The target was a HicB family antitoxin from a type II toxin-antitoxin system of Methanosarcinaceae, possibly a single domain of the full protein. Its binding site combined an acidic, partly hydrophobic helical face with neighboring strands and loops.

Target sequence: MVREFTVVIEQDEDGIYVASVPELEGCHTQAETLDELNVRVREAIELYLDVMSEEDNEKHLDFIGIQKVRVGV

The binder was an antibody Fv, which began as: VH: QVQLQESGPGLVKPSETLSLTCTVSGGSGRVAAISWIRQPPGKGLEWIGYIFVGGRIQYNPSLKSRVTISVDTAKNQFSLNLNSVTAADTAVYYCARLTSLEKDGRYSYSGLLVWGQGTPVTVSS VL: DIVMTQSPLSLPVTPGEPASMSCRSSQSLRYIFGNYLLDWYLQKPGQSPQLLIYLASSLVSGVSDRFSGSGSGTNFTLKISRVEAEDVGVYYCMQNRNTPYTFGPGTKVDIK

H: and L: mark heavy and light chain residues, numbered sequentially along each chain, and target residues have no prefix. All structures and binding changes were computed by a predictive model, not measured. Each round tested swaps on the parent sequence, the best design up to that point.

The first round tried H:V31→I in CDR-H1, where valine only grazed D50. Predicted binding was about the same. Isoleucine made the same glancing contact, so its extra carbon apparently found little to do.

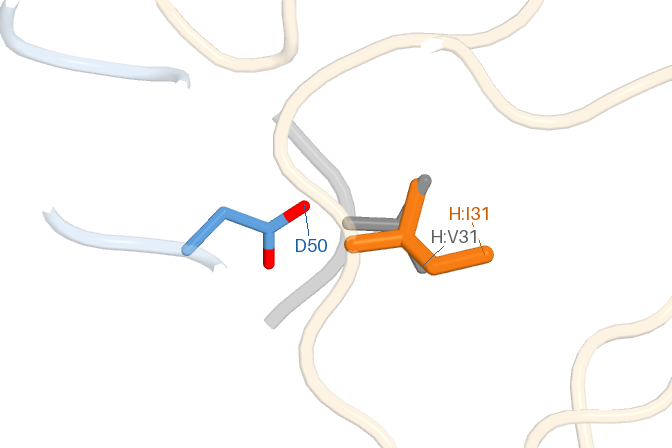
H:V31→I beside D50, with the old side chain in gray, the new one in orange and target residues in blue. Only one of the repeated predictions is pictured each time, with dashes for its possible hydrogen bonds; only those that persist from model to model count as bonds in the text.

Next came L:Y31→H in CDR-L1, replacing a tyrosine that rested against Q30. Predicted affinity held level. Histidine kept that packing and hydrogen-bonded to Q30, while L:I32 lost touch with T29. The smaller ring seemed an adequate substitute, but was not adopted.

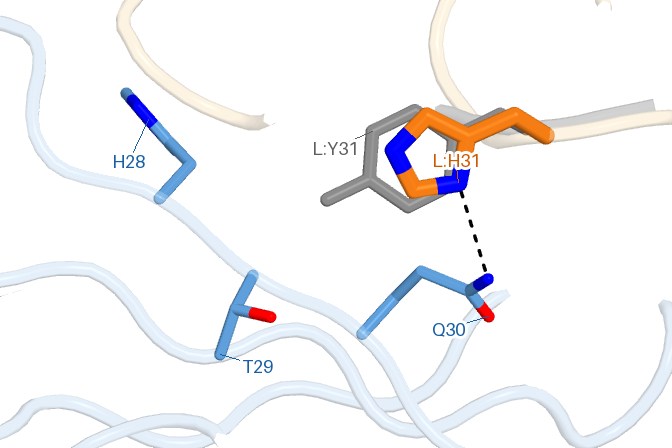
L:Y31→H with H28, T29 and Q30.

In CDR-H3, H:S100→L replaced a serine lying against L47. Computed binding hardly moved, and serine stayed. Leucine reached Y48 as well as L47, showing that a wider hydrophobic contact need not improve a prediction.

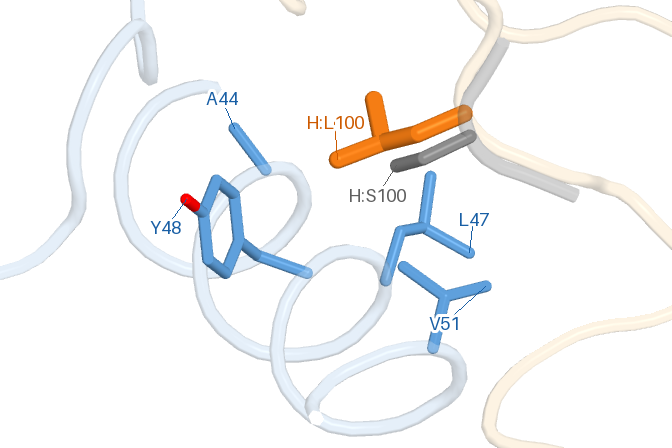
H:S100→L among A44, L47, Y48 and V51.

Round four, H:V31→R, put a positive charge in place of the valine skimming D50. Predicted affinity was essentially unchanged, so the parent sequence stood. Arginine formed a salt bridge with E46, but contacts shifted elsewhere, and losses such as the backbone hydrogen bond from H:A32 to D50 may have offset it.

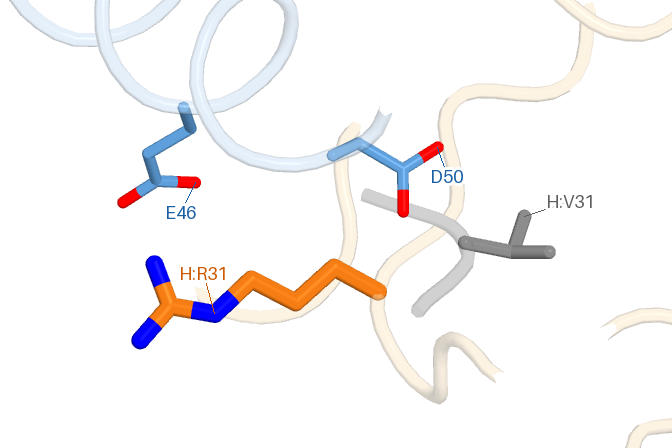
H:V31→R near E46 and D50.

Round five paired H:Y50→T in CDR-H2 with H:Y107→M in CDR-H3. H:Y50 had hydrogen-bonded to E43, while H:Y107 lay against G26 and Y48 and bonded to G26 backbone to backbone. Predicted binding was weaker, and both swaps were dropped. The variant could not be placed reliably on the target, so no contacts explained the loss, and either swap could have caused it.

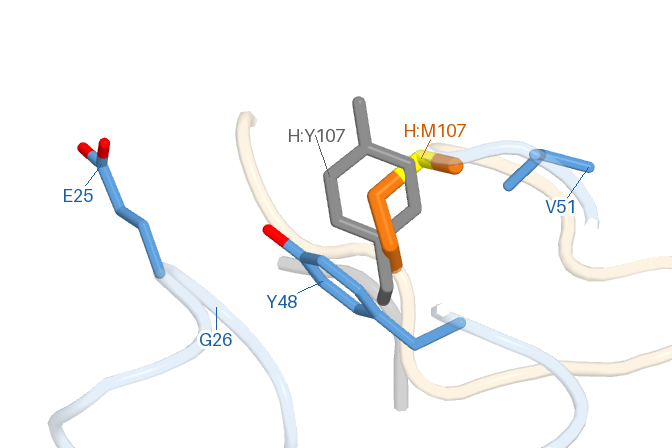
H:Y107→M with E25, G26, Y48 and V51.

H:R106→Q removed the charge from a CDR-H3 residue that leaned on H28. Computed binding stayed level. Glutamine hydrogen-bonded to H28, perhaps an even trade for the arginine's packing, and the starting design remained the parent sequence.

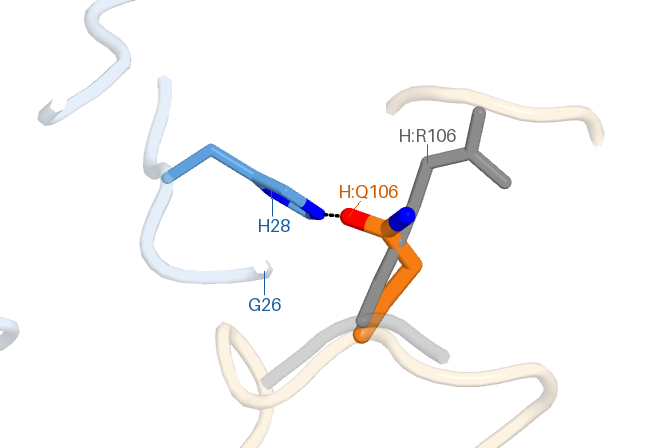
H:R106→Q beside G26 and H28.

Round seven combined H:R106→E, at that same H28 contact, with L:R97→Y, which removed a CDR-L3 salt bridge to E32. Predicted affinity rose, and both swaps entered the parent sequence. The glutamate touched G26 and hydrogen-bonded to H28, while R40 gained hydrogen bonds from L:N98 and the backbone of L:Y97. Recruiting R40 may have helped, since a bond to H28 had not been enough with glutamine, but neither swap was tested alone.

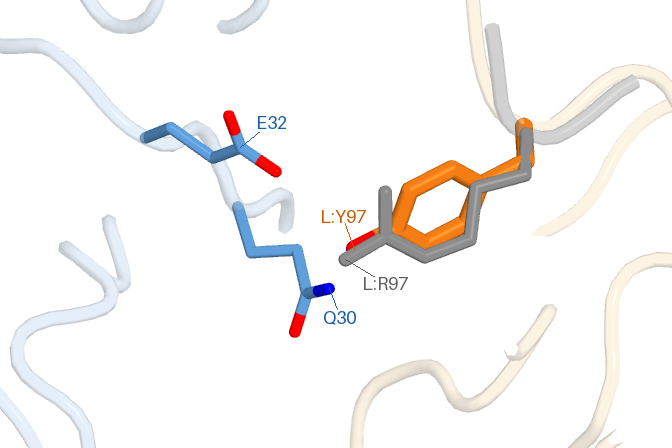
L:R97→Y with Q30 and E32.

H:Y50→S and H:L98→Q followed together, replacing the tyrosine bonded to E43 and a CDR-H3 leucine that sat against L47. The pair was computed to be strongly unfavorable and was discarded. No dependable complex emerged to inspect. Losing aromatic and hydrophobic surface was a plausible cause. Both rounds that removed H:Y50 had now fared poorly, though neither isolated it.

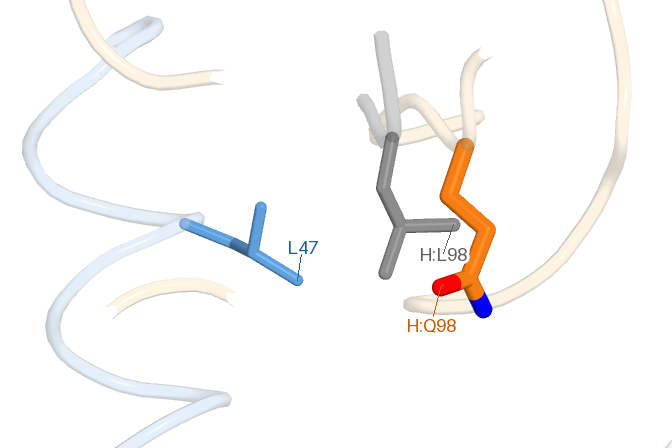
H:L98→Q beside L47.

Round nine made H:S100→A. In the current parent sequence, this serine touched L47 and hydrogen-bonded to its backbone. Computed binding went up, and alanine was carried forward. It nestled against L47 and V51, and L:Y31 gained a hydrogen bond to the Q30 backbone, although a few other contacts lapsed. This hydrophobic patch probably suited a side chain both nonpolar and small, given that leucine had brought no gain.

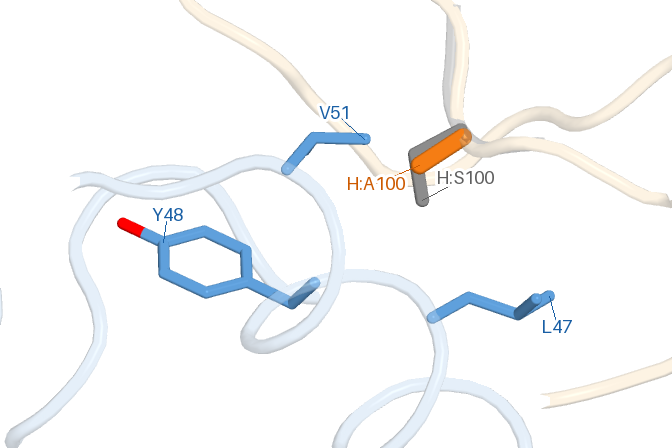
H:S100→A with L47, Y48 and V51.

L:F33→G took away a CDR-L1 ring that rested on H28. Predicted affinity fell, so phenylalanine was retained. Glycine made no lasting contact with the target. The lost packing was the likely cost, and glycine may also have loosened the loop, where L:Y31 lost its bond to the Q30 backbone.

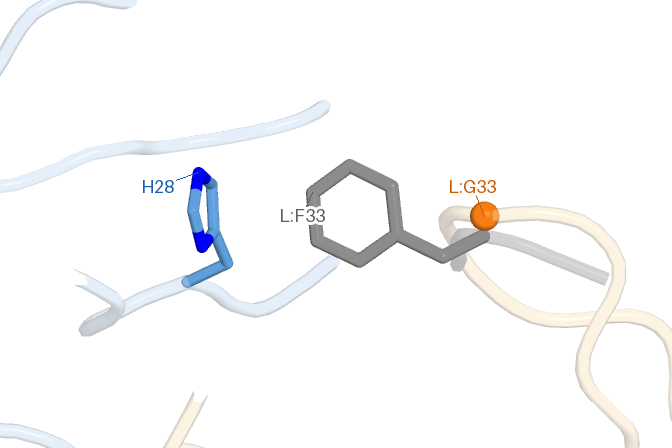
L:F33→G beside H28.

In the same loop, L:Y31→N replaced a tyrosine that by now lay across T29 and Q30, hydrogen-bonding to T29 and the Q30 backbone. Predicted binding was much weaker, and the swap was rejected. Asparagine merely brushed Q30, and even heavy chain contacts with E43 and E46 were lost. Since histidine had been tolerated earlier, an aromatic ring seemed to matter more here than a polar group alone.

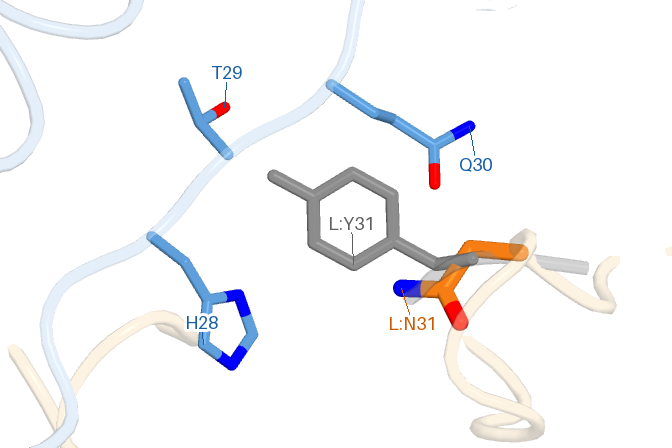
L:Y31→N with H28, T29 and Q30.

Round twelve tried H:R56→S in CDR-H2. The arginine formed salt bridges with E36 and E43, touched V39 and lay near the positive R40. Predicted binding was stronger, and serine joined the parent sequence. It met E43 with a hydrogen bond and close packing, and H:Y50 settled against E43 too. Relief of repulsion from R40, with E43 still engaged, may have outweighed the lost salt bridges.

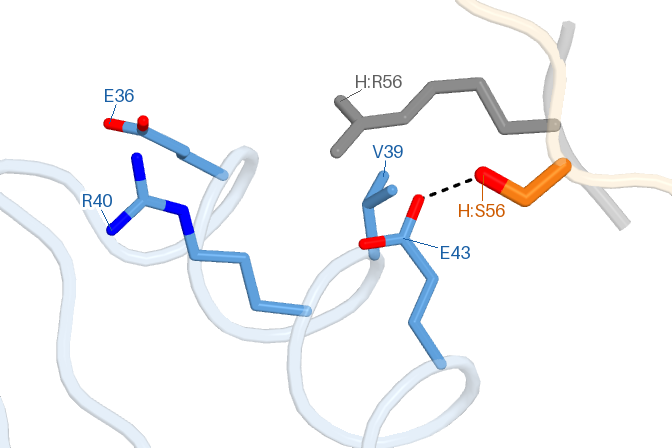
H:R56→S among E36, V39, R40 and E43.

Nearby, H:F52→P replaced a ring spanning E43, E46 and L47. Computed binding went down sharply, and the parent sequence was kept. Proline held no stable target contact, and H:A32, H:Y50 and H:S56 all lost interactions with the helix. Besides removing a broad packing surface, proline may have distorted CDR-H2.

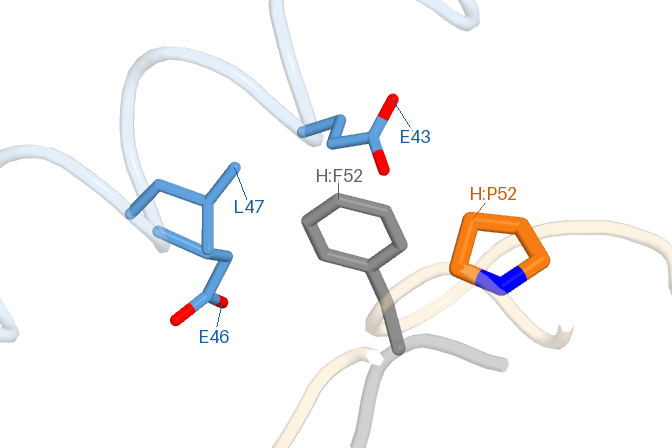
H:F52→P with E43, E46 and L47.

H:A100→K exchanged the alanine against L47 and V51 for a long, charged residue. Predicted affinity fell steeply, so alanine stayed. Lysine touched L47, Y48 and V51, while H:Y107 lost contact with M52. Leucine's bulk had been tolerated here, which suggested that the main penalty was placing a charge in a hydrophobic patch.

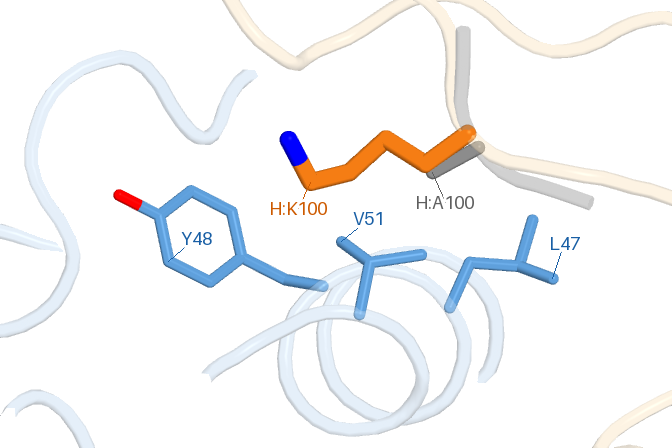
H:A100→K with L47, Y48 and V51.

Round fifteen, H:L98→I, changed the branching of the leucine next to L47. The swap was computed to be roughly neutral and was not kept. Isoleucine still lay against L47, so either hydrophobic shape appeared to serve.

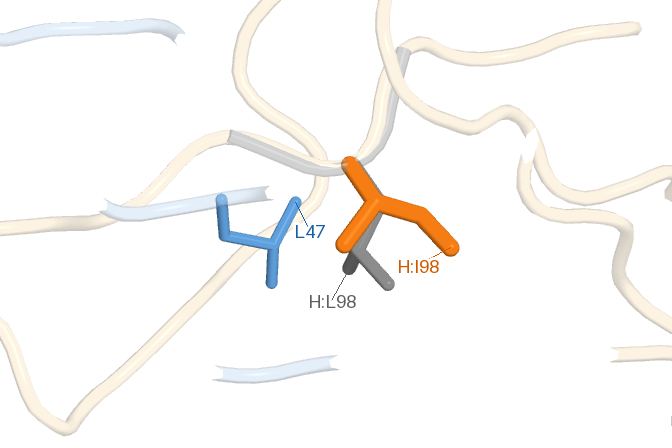
H:L98→I beside L47.

The best design overall carried H:R56→S, H:S100→A, H:R106→E and L:R97→Y. Its predicted binding was far stronger than that of the starting design, although confidence in the modelled interface was moderate.

Final sequence: VH: QVQLQESGPGLVKPSETLSLTCTVSGGSGRVAAISWIRQPPGKGLEWIGYIFVGGSIQYNPSLKSRVTISVDTAKNQFSLNLNSVTAADTAVYYCARLTALEKDGEYSYSGLLVWGQGTPVTVSS VL: DIVMTQSPLSLPVTPGEPASMSCRSSQSLRYIFGNYLLDWYLQKPGQSPQLLIYLASSLVSGVSDRFSGSGSGTNFTLKISRVEAEDVGVYYCMQNYNTPYTFGPGTKVDIK

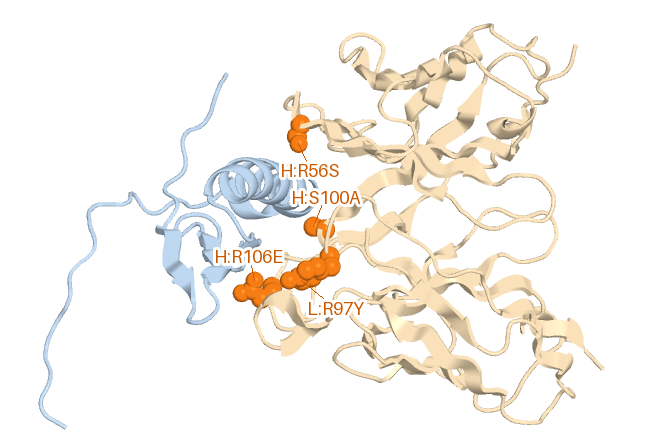
The whole final complex, with the target in pale blue, the binder in pale orange and side chains that differ from the start as orange spheres.

Along the target's helix, the predictions favored an aromatic ring at H:52 across E43, E46 and L47, a small nonpolar residue at H:100 against L47 and V51, and a small polar one at H:56 bonding to E43. Tyrosine at H:50 and a branched hydrophobic residue at H:98 also looked worth keeping, though the losses there came only from paired swaps. H:R97 formed a salt bridge with D50 in both the starting and final designs but was never varied.

On the strands and loops, the predictions favored rings at L:31 and L:33 covering H28 through Q30, with H:Y107 pairing its backbone with G26. Glutamate at H:106 and tyrosine at L:97, engaging H28 and R40 respectively, were favored as a pair. The things to avoid were stripping out interface rings, putting lysine against the L47 and V51 patch, and assuming that an acidic target always rewards arginine, especially near its own R40.